Side-chain swaps in a minibinder against a DUF1735 domain-containing protein

The target was a DUF1735 domain-containing protein from Flavobacteriales.

Target sequence: MDMTKRLLFALCLVSLWTACNEPDPISRCVIDRVEVLDINPDYFEDTVDEGLPDLFVELRNAETQEVVFASDVAQEAQVPVNLDFVAVNIEIEDFQTAYEFTVFDDDIATTQDFIALQLPFKVDDHVDVERPYVDITDGLTTIRVHLIWY

Starting binder: GLKLFKFNVYMLKDGKVINLGSVEAEVEEEEAVDVAIAIAKELKSEGYRNLSVSILYENRLTKYVRER

A model of the two together, with the target as the first chain:
Amino acid sequence: MDMTKRLLFALCLVSLWTACNEPDPISRCVIDRVEVLDINPDYFEDTVDEGLPDLFVELRNAETQEVVFASDVAQEAQVPVNLDFVAVNIEIEDFQTAYEFTVFDDDIATTQDFIALQLPFKVDDHVDVERPYVDITDGLTTIRVHLIWY
Amino acid sequence: GLKLFKFNVYMLKDGKVINLGSVEAEVEEEEAVDVAIAIAKELKSEGYRNLSVSILYENRLTKYVRER
């Protein structure tokens, strides 16, 4: 085997080694938990008689507006607060789907106030660096979405 | 005037969102909440619990009704 063939063979082996040792491509994202870091202060002026809000979030498909996930309610919440997920992992495999979060006050009124209507979330924006969390804000309300990459 | 609203209905069961479907109706804007409440109360009478109705206009969430 001449020098040229030995070099080409070595380059092929290195390529195979790299392919065998590369981690599997990221194929899904799990929303582990959602933390509400801050809420719109103007909301309290509209509900001053009711004290602290009962916070929950929904994740909706931004195109269809179908609800994908709704958190448990954090009663009389002081931010920052974690919103619990009862035995549910939110697994996202289509990284191009546009979602949005809505932050609600779960009041006893027949209509519900939106603390934050649209907090956009798309997994593809975060996959390149595999962010362990992302903060999403409308300037007044901020949530922290904790992510696990697989 | 009459507006075309969409009412997305879901419940929480065992920690999961269960979509129960959607209804469209042309109603006056001030009637949309009453329609959502009527939908939720009918389903509650059938045994559904932890019901939510999203009220959409032009594919934007405008109001939200919850029936426990």
């Amino acid at each position: 085997m001449d020098m040229t063939k030995r070099l080409l063979f070595a380059l092929c082996l290195v390529s195979l080694w790299t392919a065998c040792n590369e981690p599997d491509p990221i194929s899904r994202c799990v929303i582990d938990r959602v933390e509400v870091l801050d809420i719109n202060p103007d909301y309290f002026e509209d509900t001053v008689d009711e004290g602290l809000p009962d916070l929950f979030v929904e994740l909706r498909n931004a195109e269809t507006q179908e609800v994908v996930f709704a958190s448990d309610v954090a009663q009389e919440a002081q931010v920052p607060v974690n919103l619990d997920f009862v035995a549910v992992n939110i697994e996202i495999e289509d990284f191009q789907t546009a979602y949005e979060f809505t932050v609600f006050d779960d009041d006893i009124a027949t209509t519900q106030d939106f603390i934050a209507l649209q907090l956009p979330f798309k997994v593809d924006d975060h996959v390149d660096v595999e962010r362990p969390y992302v903060d999403i804000t409308d300037g007044l309300t901020t949530i922290r979405v904790h992510l696990i990459w697989y | 005037g009459l507006k075309l609203f969409k009412f997305n209905v879901y419940m929480l069961k065992d920690g999961k969102v269960i979509n129960l479907g959607s209804v469209e109706a042309e109603v006056e804007e001030e009637e949309a909440v009453d329609v959502a409440i009527a939908i939720a109360k009918e389903l509650k009478s059938e045994g559904y619990r932890n019901l939510s109705v999203s009220i959409l206009y032009e594919n934007r969430l405008t109001k939200y009704v919850r029936e426990r």

All structures and binding effects described here were computed and would need experiments to confirm them.

The first mutant, Y64->K on binder strand 4, scored above the starting design and became the incumbent. Tyrosine had hydrogen-bonded to target E58 and rested against target F104, Q112 and F114. Lysine gave up F114 but kept the other partners, including a backbone hydrogen bond with Q112, and formed a salt bridge with E58. That charge pairing probably explained the predicted gain, although packing also shifted elsewhere.

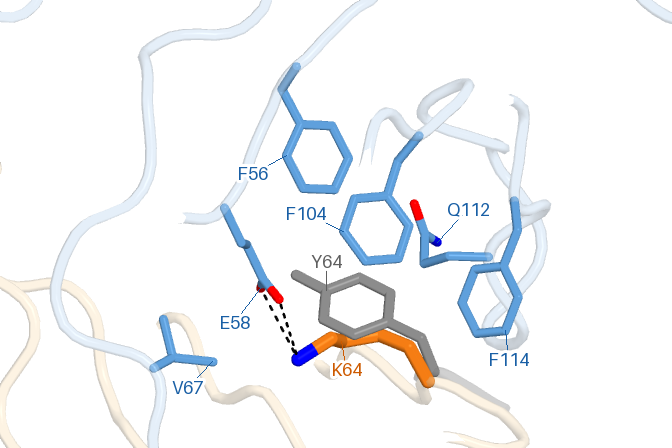
Y64->K, with the old side chain gray, the new one orange and target residues including E58, F104, Q112 and F114 blue. Throughout, dashed lines are the polar contacts of just the one model drawn; only those that persist from model to model count as bonds in the text.

I37->H, in helix 1, was expected to reduce affinity greatly. Isoleucine had lain against target loop residue T110, whereas the mutant could not be placed reliably on the target. A polar ring may have been a poor substitute for this aliphatic contact.

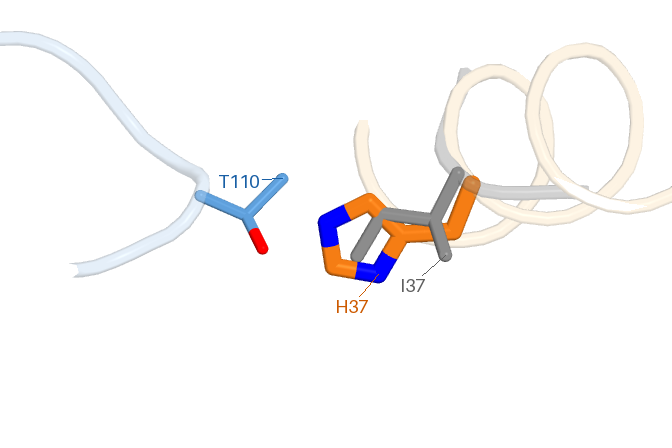
I37->H overlaid on the earlier pose, beside target T110.

L61->P + R66->K, both on strand 4, gave a large predicted loss. Leucine had contacted target R60, F114 and L117, while arginine had paired with target D106 and touched F56 and Q112. No dependable complex emerged. Proline, which lacks a backbone NH and often disrupts strands, was a plausible cause, but this mutant could not separate the swaps.

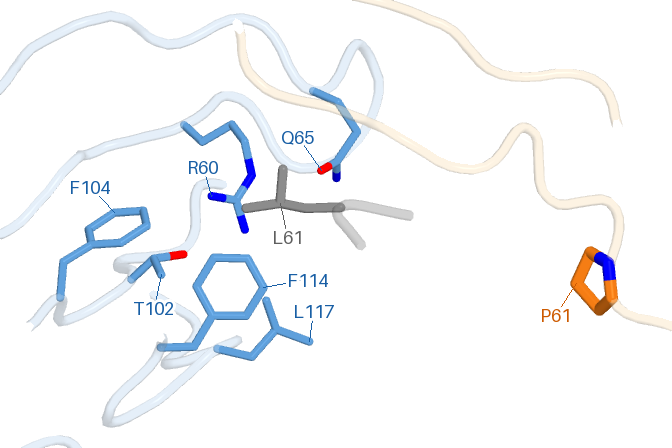
L61->P overlaid on the earlier pose, near target R60, F114 and L117.

With N8->T + R60->E, on strands 1 and 4, the modelled interaction got much weaker. Binder N8 had hydrogen-bonded to the backbone of target Q65, and binder R60 to target Q118. Shorter side chains might have missed either partner, but the mutant's placement was too uncertain to tell.

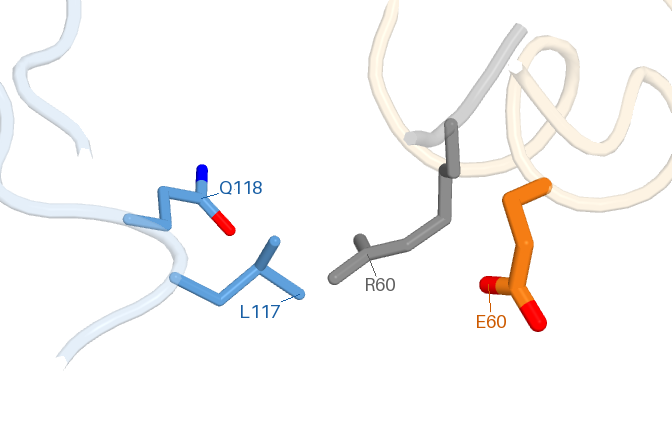
Binder R60->E overlaid on the earlier pose, beside target L117 and Q118.

The helix swap V33->L scored far below the incumbent. Valine had only grazed target T111, and the mutant had no reliable binding geometry. So slight a contact did not explain the result.

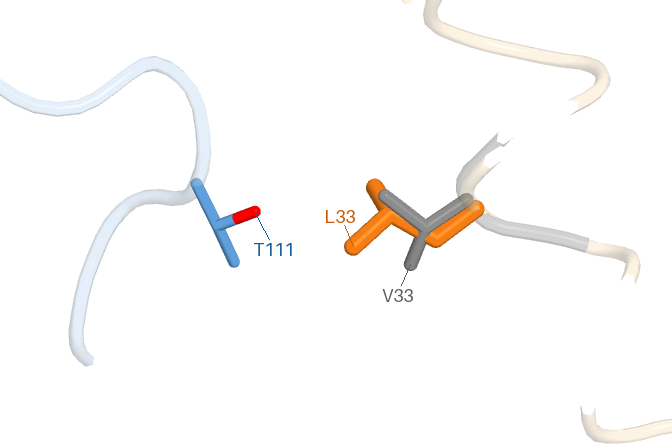
V33->L overlaid on the earlier pose, beside target T111.

N19->D + K64->H was expected to reduce affinity. On strand 2, asparagine had brushed target E66, and aspartate found no steady partner. Histidine regained target F114 but replaced the salt bridge to target E58 with a hydrogen bond, and binder L61 lost touch with target R60. Since histidine is mostly neutral, this fitted a preference for positive charge at position 64, though either swap could have contributed.

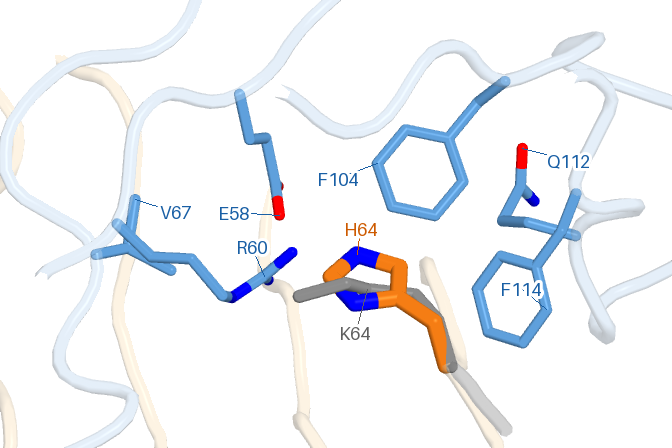
K64->H among target E58, F104, Q112 and F114.

Made alone, L61->P brought a large predicted loss. Leucine's packing against target R60, F114 and L117 gave way to an uncertain placement. In this background, proline was therefore damaging without R66->K.

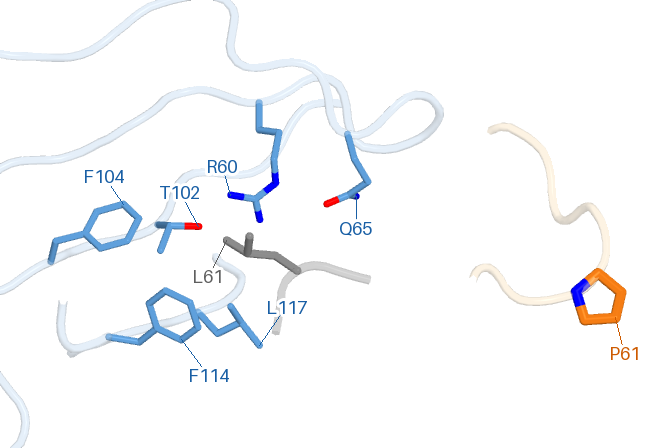
L61->P superimposed on the earlier pose, with target R60, F114 and L117.

The modelled interaction became far weaker with Y10->R + V33->L. On strand 1, tyrosine had hydrogen-bonded to target E58 and leaned on V67. The mutant's contacts could not be assigned, and because V33->L had already been very costly alone, arginine's effect remained unknown.

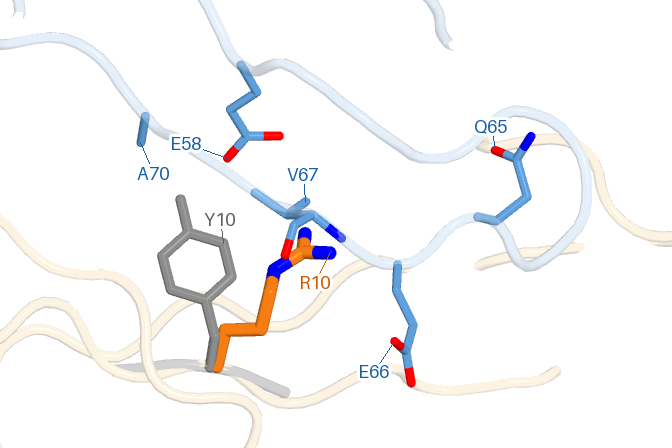
Y10->R overlaid on the earlier pose, near target E58 and V67.

Y10->E + V17->F scored far below the incumbent. Binder V17, on strand 2, had nestled against target V67, V68, F69 and A70. Glutamate may have been repelled by target E58, or phenylalanine may have been too bulky, but there was no trustworthy complex in which to check.

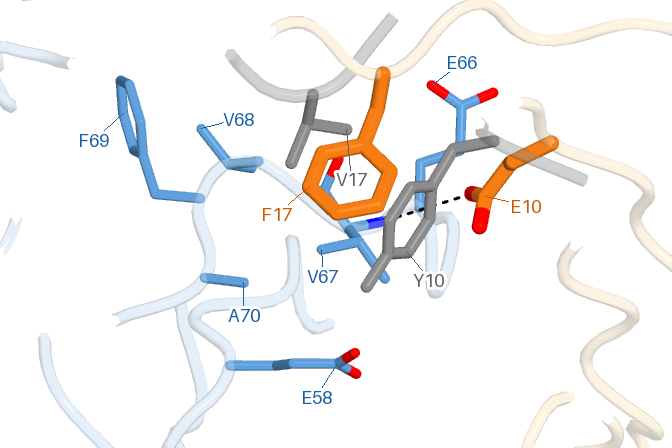
Y10->E + V17->F beside target E58, V67, V68, F69 and A70.

A large predicted loss followed L56->F + V65->L, on strands 3 and 4. The original side chains had rested on target Q65 and T110, respectively. Both replacements were larger, suggesting crowding, although the mutant's position on the target was unresolved.

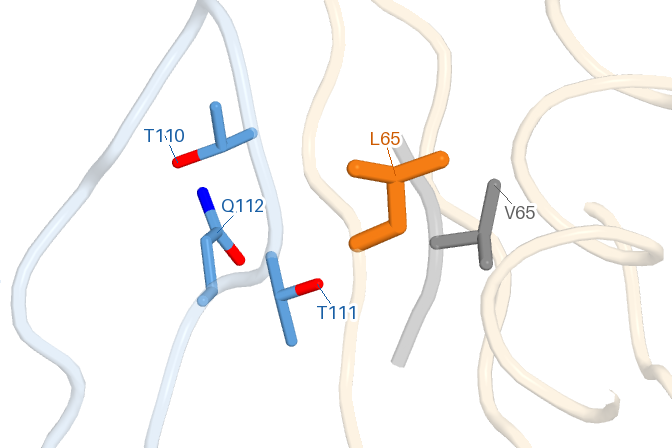
V65->L beside target T110, T111 and Q112.

N59->E, in the loop before strand 4, was expected to reduce affinity sharply. Asparagine had hydrogen-bonded to the backbone of target E63. The mutant could not be placed with confidence, perhaps because glutamate cannot donate a side-chain hydrogen bond and would bring negative charge to an acidic loop.

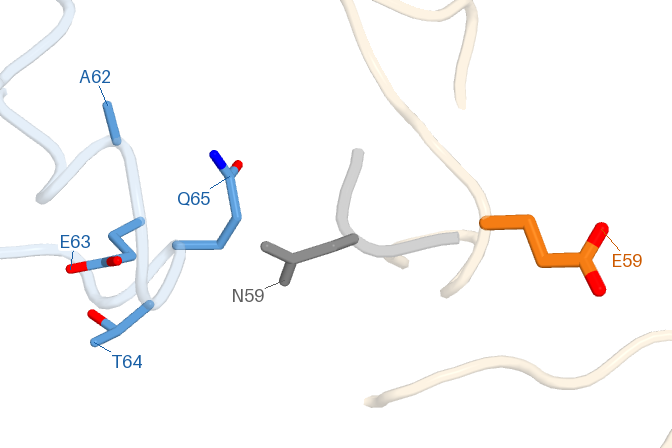
N59->E overlaid on the earlier pose, along target A62 to Q65.

With S54->D, on strand 3, the modelled interaction got stronger, and the swap joined Y64->K in the incumbent. Serine had only skimmed target V67, whereas aspartate formed a salt bridge with target R60. This apparently outweighed the like charges now close together, binder D54 with target E58 and binder K64 with target R60. Binder L12 and V33 also settled against target A70 and T111, while binder L61 left target R60.

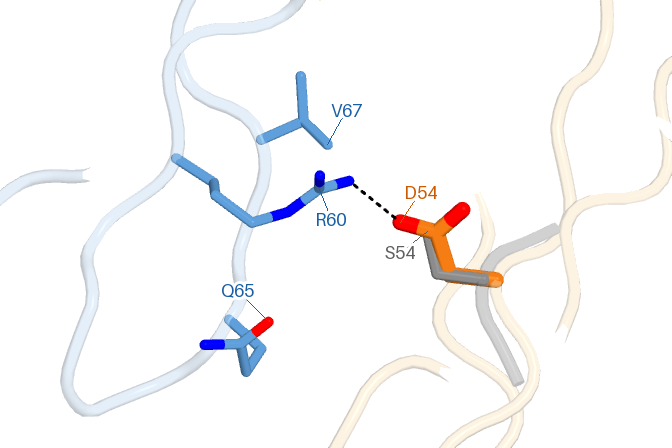
S54->D near target R60, Q65 and V67.

Y10->H + R66->K was expected to enhance affinity, and both swaps were carried forward. Histidine stayed against target V67 but lost tyrosine's hydrogen bond to E58. Lysine no longer reached target F56, yet preserved the salt bridge with D106, the backbone bond with T110 and the packing against Q112. Binder L12 also loosened from target A70. These contact losses did not explain the improvement, and neither swap could be credited alone.

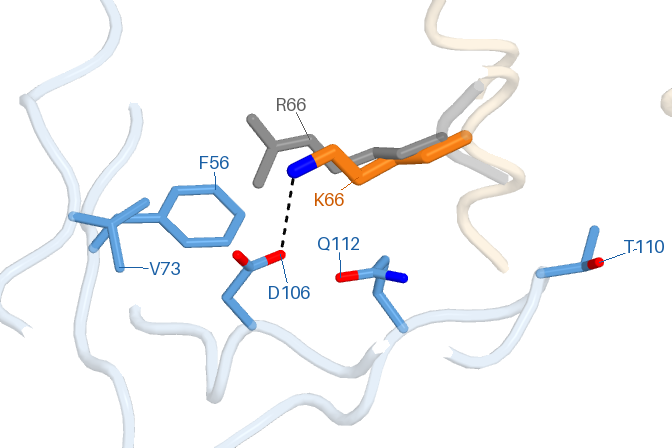
R66->K among target F56, D106, T110 and Q112.

V17->W + K66->L scored far below the new incumbent. No reliable arrangement was found. Leucine could not replace lysine's salt bridge with target D106, and tryptophan may have overfilled valine's place against target V67, V68 and F69. Either might have sufficed.

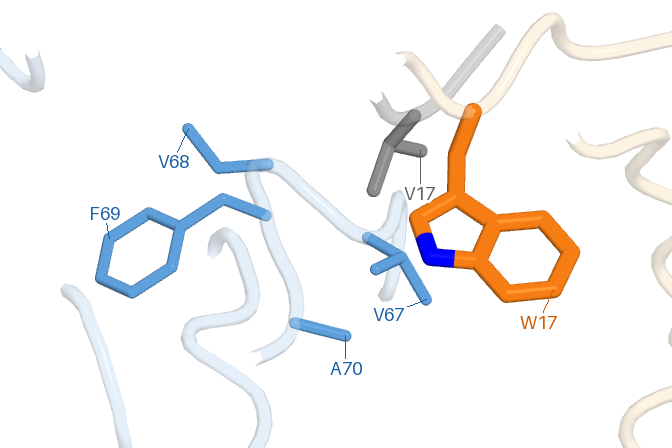
V17->W against target V67, V68, F69 and A70.

K63->R, on strand 4, left predicted affinity essentially unchanged and was not kept. Lysine had lightly touched target T111 and F114, and arginine merely grazed F114, as might be expected for a conservative swap at the interface's edge.

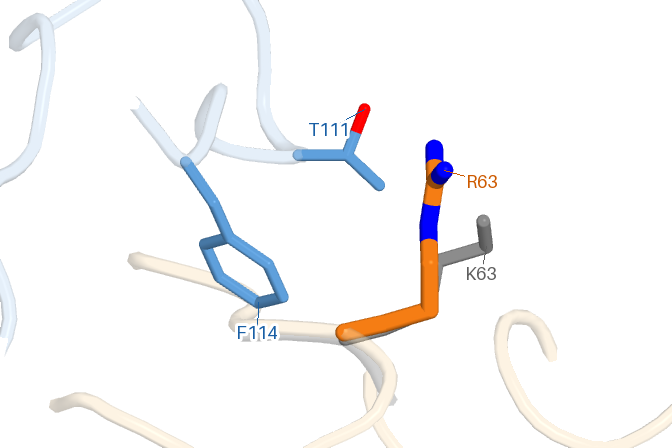
K63->R beside target T111 and F114.

The modelled interaction weakened with L12->F + D54->N. Phenylalanine, on strand 1, made fuller contact with target A70, while asparagine exchanged the salt bridge with target R60 for a hydrogen bond to E58. The close like-charge pairs disappeared, so the result suggested that the bridge mattered more than their repulsion, although phenylalanine's part was not isolated.

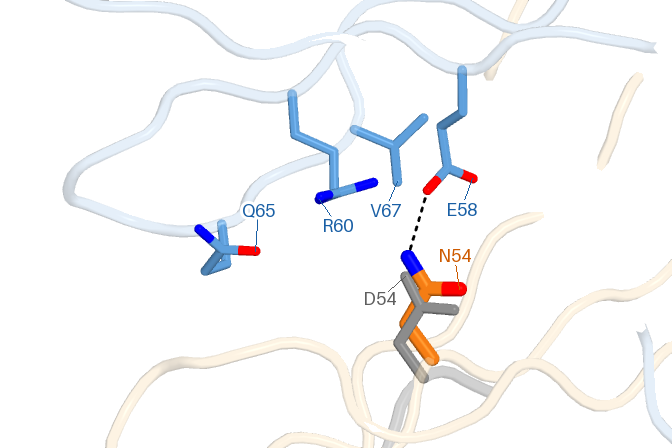
D54->N near target E58 and R60.

L61->P, now made in an incumbent carrying H10, D54 and K66, gave a predicted loss, though a smaller one than before. Leucine had lain against target F104 and F114. Proline instead touched Q65, F114 and L117, and binder K63 gained a salt bridge with target D113. These additions seemingly failed to offset the missing F104 contact or the strain on strand 4.

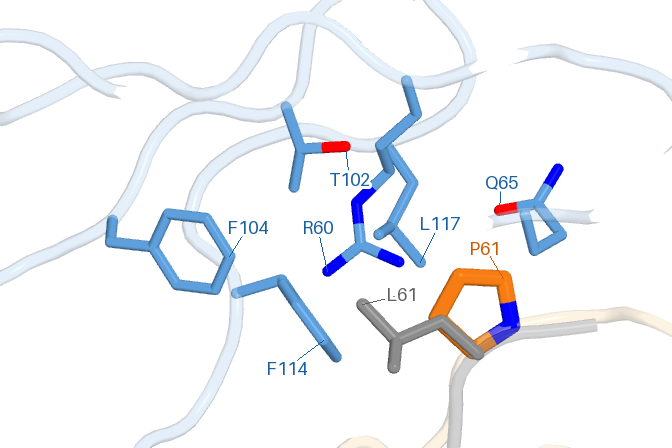
L61->P among target Q65, F104, F114 and L117.

L56->Y was expected to reduce affinity greatly. Tyrosine kept leucine's contact with target Q65 and added hydrogen bonds to target R60 and the Q65 backbone, but binder N59 lost its bond to the backbone of target E63. The ring may have displaced the nearby binder loop, which would also fit the earlier mutant containing F56.

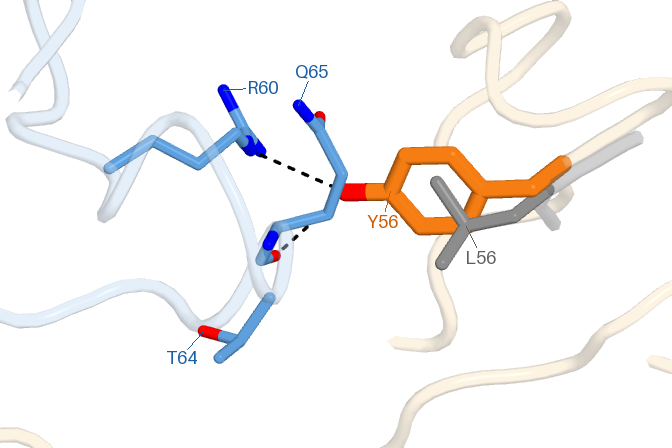
L56->Y beside target R60, T64 and Q65.

The best design carried Y10->H + S54->D + Y64->K + R66->K. It scored far above the starting binder, and its interface was predicted with confidence.

Final binder: GLKLFKFNVHMLKDGKVINLGSVEAEVEEEEAVDVAIAIAKELKSEGYRNLSVDILYENRLTKKVKER

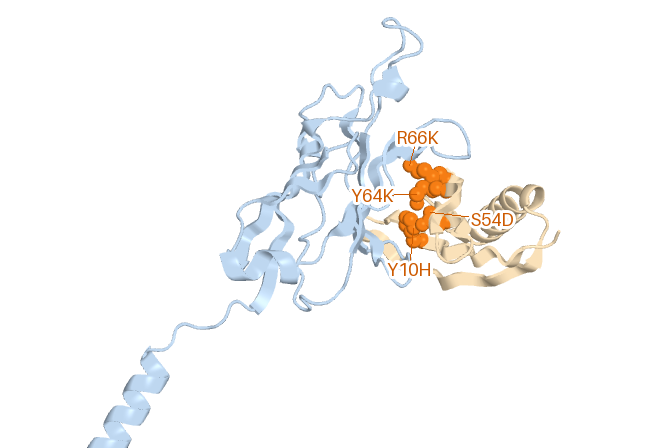
The final complex, with the target pale blue, the binder pale orange and the changed side chains as orange spheres.

Overall, the predictions favored a binder whose strand 4 made backbone hydrogen bonds with target T110 and Q112, supported by complementary charges: lysine at 64 for target E58, lysine at 66 for target D106, and aspartate at 54 for target R60. Around these, they favored keeping aliphatic side chains: V17 against target V67 to F69, L56 against Q65, L61 against F104 and F114, and V33, I37 and V65 against the T110 and T111 loop. Binder H10 covered target V67, binder N8 and N59 bonded to the target backbone, and position 63 accepted lysine or arginine.

Single swaps argued against proline at 61, tyrosine at 56, glutamate at 59, histidine at 37 and leucine at 33. Aromatic residues at 17 and loss of charge at 54, 64 or 66 were also disfavored in the predictions, though less certainly, because each was tested only alongside another swap.